# Mutating a nanobody against a DUF86 domain-containing protein

A tryptophan stands out at this site on the target, a DUF86 domain-containing protein. It sits on a helix beside a phenylalanine, in a patch that also holds a tyrosine and several lysines and arginines.

Target: MELVEEHLKELKKYLDVWKKYKKEVKFWDFYENIDVQNMVLHCLFVAIQSAIDVANDIIVMKNLEEPSTYKESFEILRKNKIIPERLAKNLMALAGFRNIIAHLYFRVDTEKAYRVLKAGDRHLEEFFKIVRKFAKK

Starting nanobody: QVQLQESGGGLVQAGGSLRLSCAVSGIIVRDSFMYWYRQAPGKQRELVAIIDLDGDADYADSAKGRFTISRDNTKNTVYLQMDNLKPEDTAVYYCNAYRDNRNYWGQGTQVTVSS

Structure prediction before any mutation:
Amino acid sequence: MELVEEHLKELKKYLDVWKKYKKEVKFWDFYENIDVQNMVLHCLFVAIQSAIDVANDIIVMKNLEEPSTYKESFEILRKNKIIPERLAKNLMALAGFRNIIAHLYFRVDTEKAYRVLKAGDRHLEEFFKIVRKFAKK
Amino acid sequence: QVQLQESGGGLVQAGGSLRLSCAVSGIIVRDSFMYWYRQAPGKQRELVAIIDLDGDADYADSAKGRFTISRDNTKNTVYLQMDNLKPEDTAVYYCNAYRDNRNYWGQGTQVTVSS
Repeated sequence: MELVEEHLKELKKYLDVWKKYKKEVKFWDFYENIDVQNMVLHCLFVAIQSAIDVANDIIVMKNLEEPSTYKESFEILRKNKIIPERLAKNLMALAGFRNIIAHLYFRVDTEKAYRVLKAGDRHLEEFFKIVRKFAKK
Repeated sequence: QVQLQESGGGLVQAGGSLRLSCAVSGIIVRDSFMYWYRQAPGKQRELVAIIDLDGDADYADSAKGRFTISRDNTKNTVYLQMDNLKPEDTAVYYCNAYRDNRNYWGQGTQVTVSS
């Protein structure tokens, strides 16, 4: 199985978990319960990271310029017309949020994180639908 | 330009009901996170109810079982139905919308519950 196929499977797995939490997690449960916060934030982190890994696999597969940041990975896909500008903008915002989780966990804004939980999955779903073709050639 | 206009506040006796409305222009309610906050004299503003993008509602403990947030997407309006009102519910109630990394606030509507 190619590396991009493995990362696509991981993206799909955590996107499915994200959608489950989106449906089940209420605002005050998330806001007041650190265990729920940790559970949700881990899922968001891995899902976003998996999307970045897929983007980087595509960059290598298509011999595109090397990104210097995770946000740049999505911009490179946009420049090369692999994803539309609207989607790239939203994915770059998610990459920024992933960096806050990774490096500034104590500064994660709980209300912003809840909004990412409820609205961010659609961007990853759209990304998955566009890029899943790279797994079956 | 985005505008939120609350209405439906007033004076009501304990045990009574009020329905607050928040008429929204300039953004689409269906595409926004919508909130009701309240602020009693001398207290910090507190979140009372939320309705998210999927229409799922949640409530602060003080409001559960008595308050219902809803929206009418055709009228671009959000409601707060408040039942079994108590004197402690006396406050200015604010509608808030969050869209595209921006918060929008109404001017508030006064709710006064007499014993």

Numbering is sequential along each chain, not an antibody scheme. All structures, and all gains or losses in binding, were computational estimates rather than measurements.

At the start, binder Leu47, Ile50 and Ala60 lay against the target's aromatic patch of Phe27, Trp28 and Tyr114, with binder Asp58 alongside. Binder Phe33, Tyr35 and Tyr98 met target Arg115.

## Leu53Thr + Asp58Glu

Here Leu53Thr + Asp58Glu lowered predicted binding relative to the start. In CDR2, Asp58 had hydrogen-bonded to the backbone of target Phe27 and Trp28. The longer Glu58 kept the Phe27 bond but traded the other for one to target Tyr114, while Thr53 lost leucine's faint contact with target Ala119 and Arg122. The nanobody shifted, breaking its Tyr35 hydrogen bond to target Arg115. The start remained the working design.

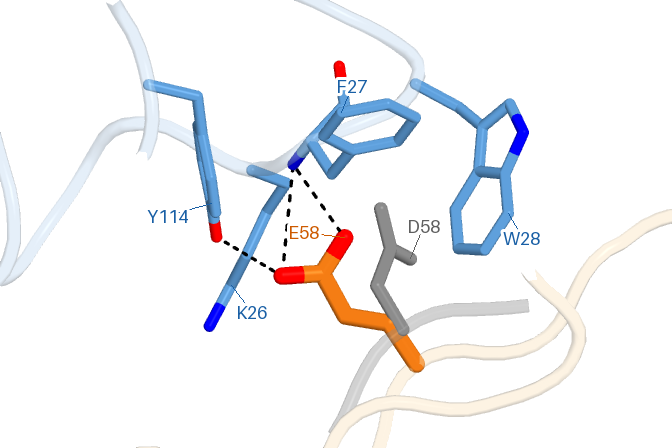
Asp58Glu, with the old side chain gray, the new one orange, and target Lys26, Phe27, Trp28 and Tyr114 blue. Only one of the repeated predictions is pictured each time, with dashes for its possible hydrogen bonds; the discussion ignores those that don't recur across predictions.

## Ala57Trp + Asp58Trp

Predicted binding verdict, Ala57Trp + Asp58Trp in the binder: greatly worsened. Ala57 had made a backbone hydrogen bond to target Lys26, next to the bonds from Asp58. The mutant could not be placed reliably, so its contacts were unknown. Two indoles plausibly overfilled a spot suited to small residues.

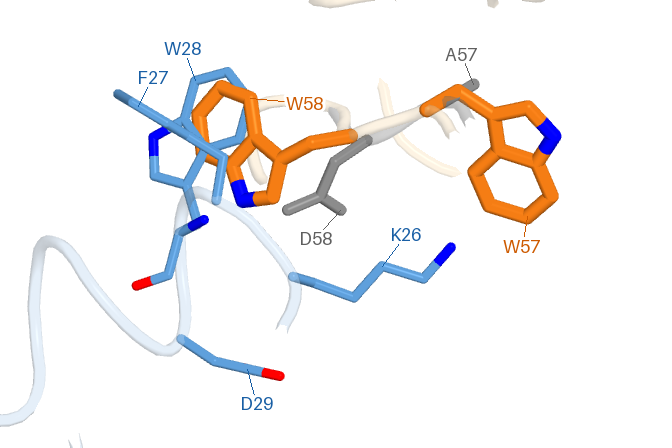
Ala57Trp + Asp58Trp overlaid on the earlier pose, with target Lys26, Phe27, Trp28 and Asp29.

## Tyr98His + Asn101Asp

If the binder underwent Tyr98His + Asn101Asp, its complex was predicted to form more readily. In CDR3, Tyr98 had only rested against target Arg115, whereas His98 kept that contact and added a hydrogen bond. Position 101, previously without a stable partner, now brushed target Lys112. A hydrogen-bond acceptor and a negative charge both suit basic neighbours, so either could have helped. This became the working design.

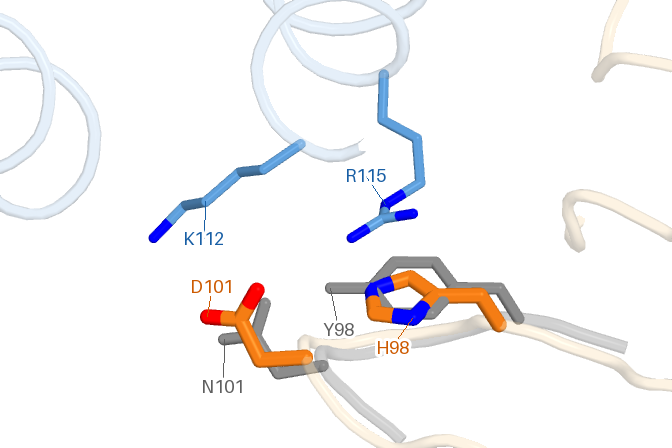
Tyr98His + Asn101Asp with target Lys112 and Arg115.

## Ile50Phe + Leu53Trp

Here's the takeaway for Ile50Phe + Leu53Trp: predicted binding deteriorated sharply. Binder Ile50 had nestled against target Phe27 and Tyr114, while Leu53 hardly reached the target. With both CDR2 side chains enlarged, no dependable pose emerged. Crowding was a possible cause, though neither mutation was tested alone.

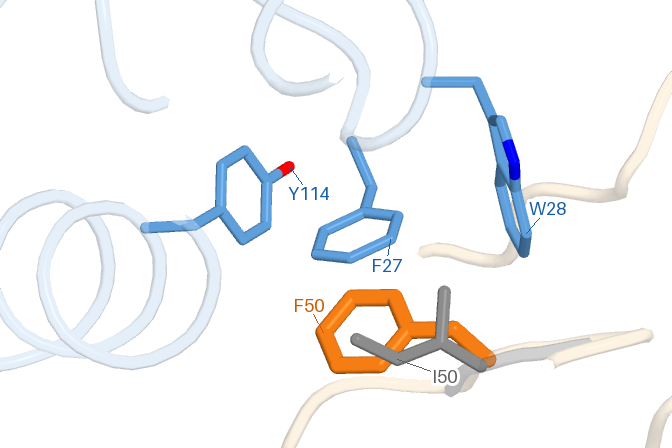
Ile50Phe with target Phe27, Trp28 and Tyr114.

## Asp52Thr + Asn103Ser

Asp52Thr + Asn103Ser likely favored complex formation, according to the prediction. In CDR2, Asp52 had formed a salt bridge with target Lys118. Thr52 leaned against that lysine instead, and binder Asp56 took over the bridge, perhaps giving the lysine both packing and a charge partner. Binder Asp101 also gained a bridge to target Lys112. Position 103 in CDR3 had no stable target contact before or after. Both mutations were carried forward.

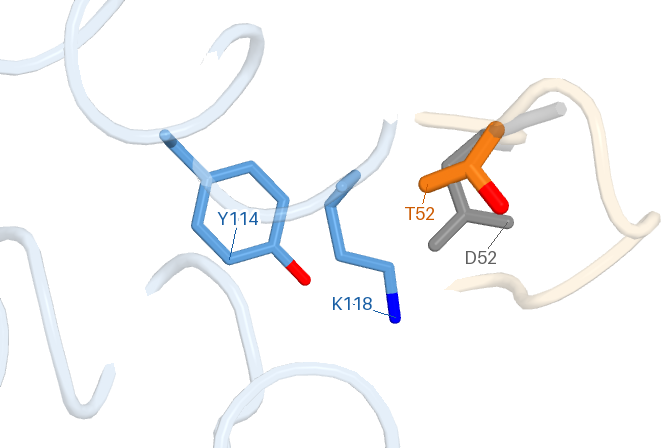
Asp52Thr with target Tyr114 and Lys118.

## Phe33Pro + Tyr35Trp

Here Phe33Pro + Tyr35Trp lowered computed binding steeply. In CDR1, Phe33 had covered target Arg115, Lys118 and Ala119, and proline kept none of that. Trp35 lay against target Phe27, Glu111 and Arg115 but lacked tyrosine's hydrogen bond to the arginine. The binder's salt bridges to target Lys22 and Lys118 also disappeared, and new contacts from binder Tyr37 and Asn96 apparently could not compensate.

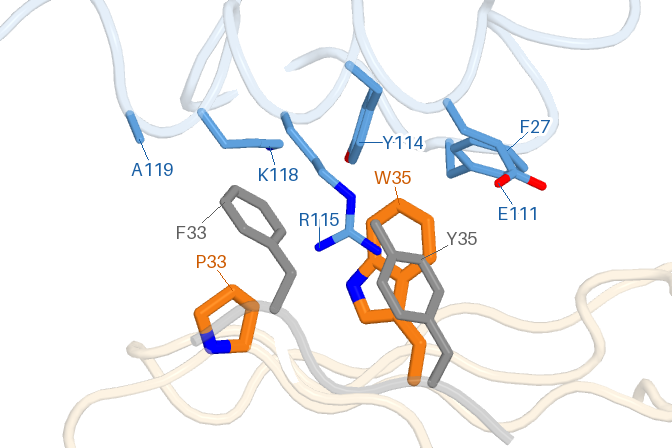
Phe33Pro + Tyr35Trp with target Phe27, Glu111, Tyr114, Arg115, Lys118 and Ala119.

## Leu53Met + Asp56Tyr

Modelled binding verdict, Leu53Met + Asp56Tyr in the binder: worsened. Met53 grazed target Ala119 and Arg122, much as leucine had. Tyr56 gave up the salt bridge to target Lys118 for only glancing contacts. Binder Asp54 switched from target Lys22 to Lys118, and binder Ile50 lost target Tyr114. Removing the charge at 56 may have unsettled CDR2.

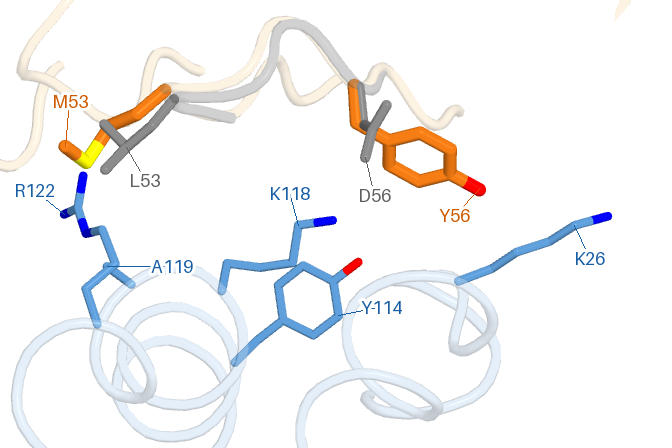
Leu53Met + Asp56Tyr with target Lys26, Tyr114, Lys118, Ala119 and Arg122.

## Asp58Trp + Tyr59Met

With Asp58Trp + Tyr59Met in the binder, the complex was expected to form far less readily. Tyr59 had only skimmed target Trp28, whereas Asp58 had held the backbone of target Phe27 and Trp28. The mutant's placement was too uncertain to read contacts from. Both Trp58 mutants fared this way, suggesting that the small carboxylate mattered, although each carried a second mutation.

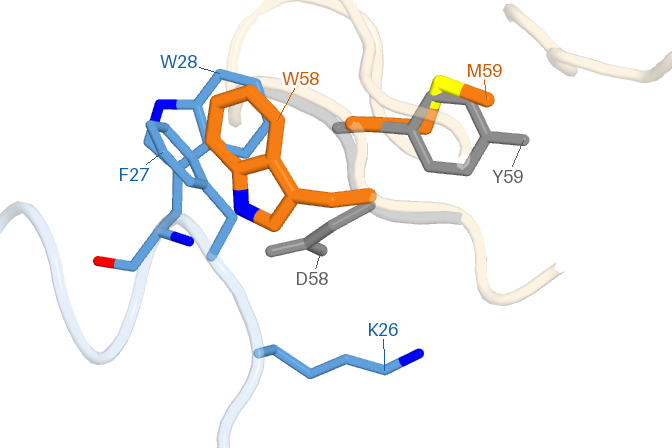
Asp58Trp + Tyr59Met overlaid on the earlier pose, with target Lys26, Phe27 and Trp28.

## Asp54Asn + Arg99His

Here's the takeaway for Asp54Asn + Arg99His: predicted binding improved. Position 54 in CDR2 exchanged its salt bridge with target Lys22 for a hydrogen bond to the backbone of target Lys118. An amide can donate such a bond, which a carboxylate cannot. Binder Leu53 settled onto target Ala119 and binder Asp56 onto Lys118, suggesting a closer-fitting loop.

Position 99 in CDR3 made no lasting contact either way, though shedding positive charge near a basic surface might also have helped. Both mutations entered the working design.

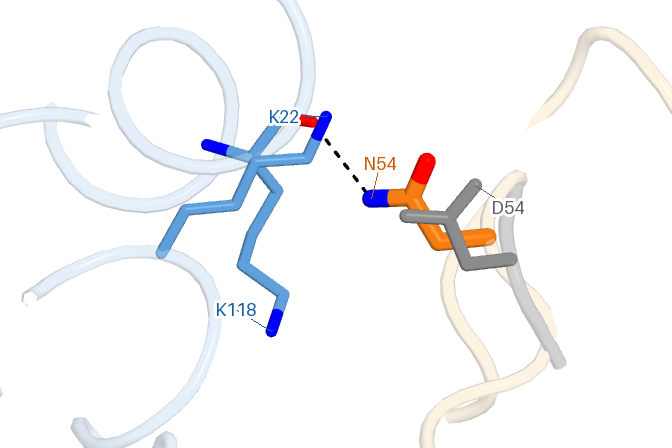
Asp54Asn with target Lys22 and Lys118.

## Leu53Phe + Asp58Glu

Leu53Phe + Asp58Glu likely disfavored complex formation, as modelled. Phe53 reached target Arg122 as well as Ala119. Glu58 gained a hydrogen bond to target Tyr114 and a salt bridge with target Lys118, but again lost the Trp28 backbone bond. Binder Thr52 and Asp56 stopped packing against that lysine, and Asn54 lost its bond there. The extra methylene seemingly redirected the carboxylate at the expense of better contacts.

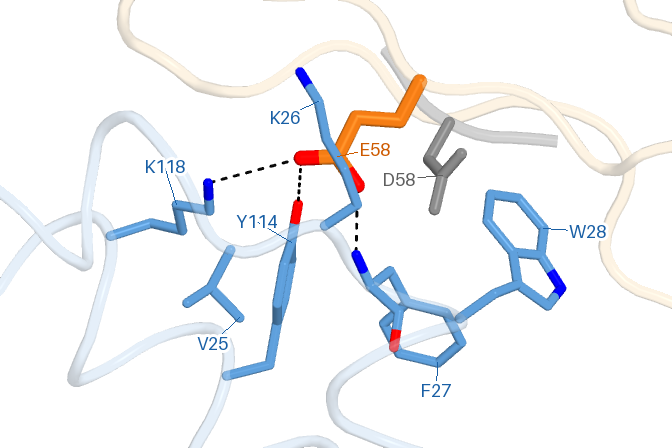
Asp58Glu with target Val25, Lys26, Phe27, Trp28, Tyr114 and Lys118.

## Tyr35Arg + Ile50Val

Here Tyr35Arg + Ile50Val lowered predicted binding drastically. No trustworthy pose was found, leaving only the old contacts as a guide. Arg35 put a positive charge where tyrosine had bonded to target Arg115, inviting repulsion. Val50 trimmed a side chain that had touched target Phe27 and Tyr114.

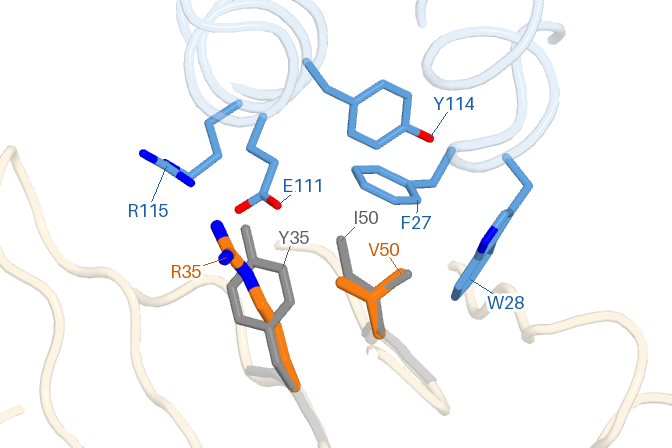
Tyr35Arg + Ile50Val overlaid on the earlier pose, with target Phe27, Trp28, Glu111, Tyr114 and Arg115.

## Ile50Ala + Leu53Tyr

Computed binding verdict, Ile50Ala + Leu53Tyr in the binder: much worse. Ala50 kept target Phe27 but lost Tyr114, and Tyr53 lay on target Tyr114 and Arg115 rather than Ala119. The nanobody moved, pulling its Phe33 off target Lys118 and Ala119 and breaking its Tyr35 bond to Arg115. Alanine may have been too small to keep the aromatic patch in register.

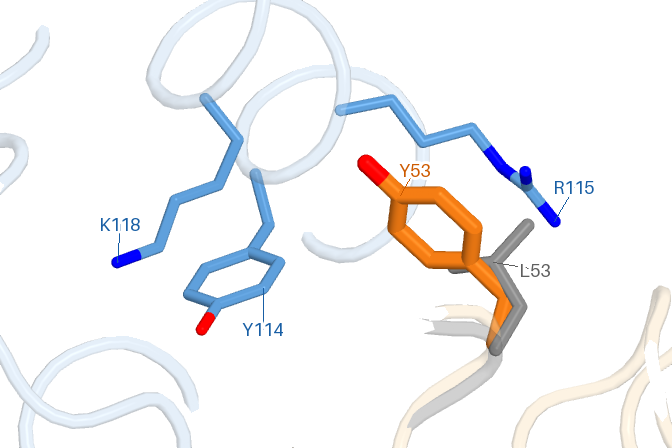
Leu53Tyr with target Tyr114, Arg115 and Lys118, with the earlier binder overlaid on the new pose.

## Tyr35His + Asp101Ser

If the binder underwent Tyr35His + Asp101Ser, its complex was predicted to form much less readily. In the working design, Tyr35 bonded to target Arg115, while Asp101 by now only brushed target Lys112. The mutant gave no reliable arrangement, so the cause stayed open. Histidine may have been too short to reach the arginine, and serine removed a potentially useful charge.

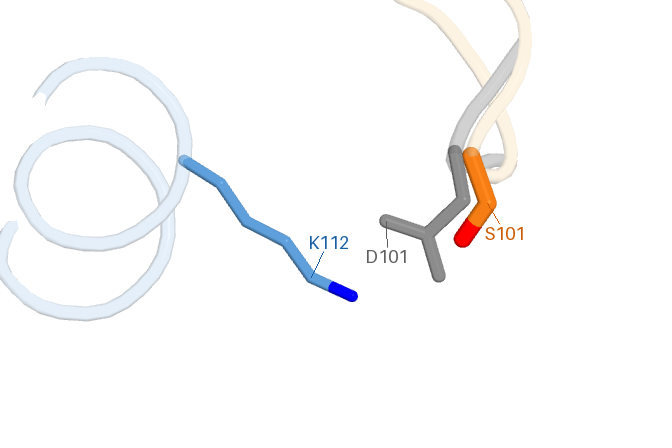
Asp101Ser overlaid on the earlier pose, with target Lys112.

## Asn54Asp + His98Asp

Here's the takeaway for Asn54Asp + His98Asp: modelled binding deteriorated. Asp54 formed salt bridges with target Lys22 and Arg122, and Asp98 replaced histidine's hydrogen bond with a bridge to target Arg115. However, target Lys118 lost its backbone bond from binder position 54 and its packing with binder Asp56. Surface salt bridges compete with water, which may explain why they did not cover the loss.

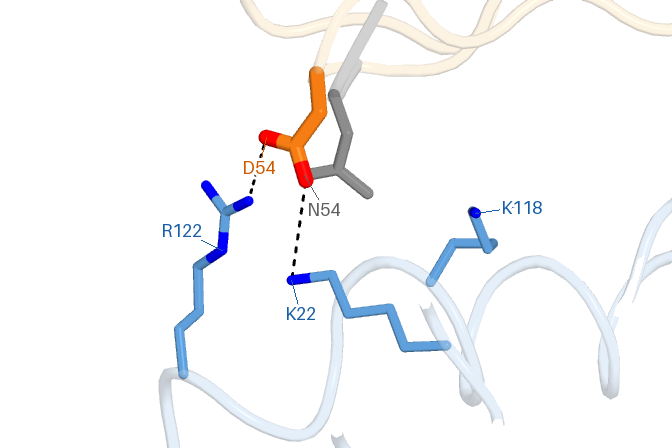
Asn54Asp with target Lys22, Lys118 and Arg122.

## Asn54Asp + His98Tyr

Asn54Asp + His98Tyr likely disfavored complex formation, by the computed estimate. Both mutations restored starting residues. Asp54 returned to target Lys22, leaving the Lys118 backbone, and Tyr98 touched target Arg115 without a hydrogen bond. Packing by binder Leu53 and Asp56 also lapsed. This supported the value of the two hydrogen bonds without separating their contributions.

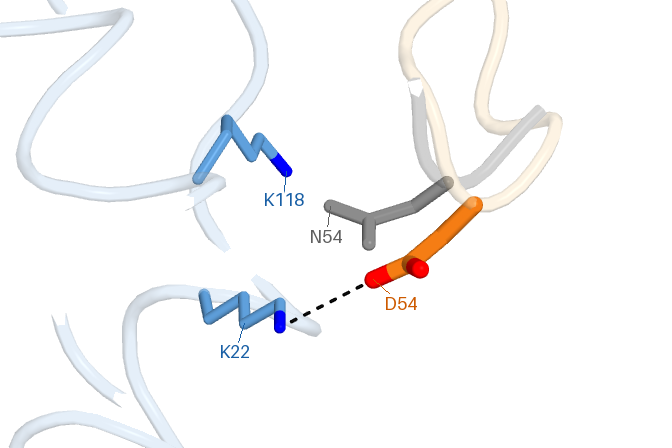
Asn54Asp with target Lys22 and Lys118.

## The final design and what the target wants

The best design combined Asp52Thr + Asp54Asn + Tyr98His + Arg99His + Asn101Asp + Asn103Ser. It was predicted to bind far better than the start, with a confidently modelled interface.

Final nanobody: QVQLQESGGGLVQAGGSLRLSCAVSGIIVRDSFMYWYRQAPGKQRELVAIITLNGDADYADSAKGRFTISRDNTKNTVYLQMDNLKPEDTAVYYCNAHHDDRSYWGQGTQVTVSS

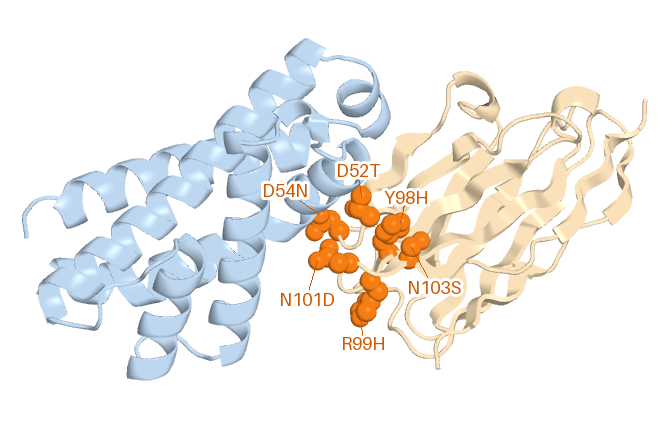
The final complex, with the target pale blue, the binder pale orange and side chains that differ from the start as orange spheres.

At the target's aromatic patch, the predictions favored aliphatic packing from binder Leu47, Ile50 and Ala60, plus the short carboxylate of Asp58 on the backbone of target Phe27 and Trp28. Around target Arg115, they favored the ring of binder Phe33 and hydrogen bonds from Tyr35 and His98. Target Lys118 was best served by a small Thr52, a neutral Asn54 and an acidic Asp56 in the binder, with Leu53 resting on target Ala119.

Because mutations came in pairs, single-position lessons remain inferences. Still, the predictions argued against resizing binder Ile50, lengthening Asp58, replacing Phe33 or Tyr35, or adding aromatic bulk to CDR2. Basic as the site is, they also favored well-placed neutral hydrogen bonds at binder positions 54 and 98 over extra acids.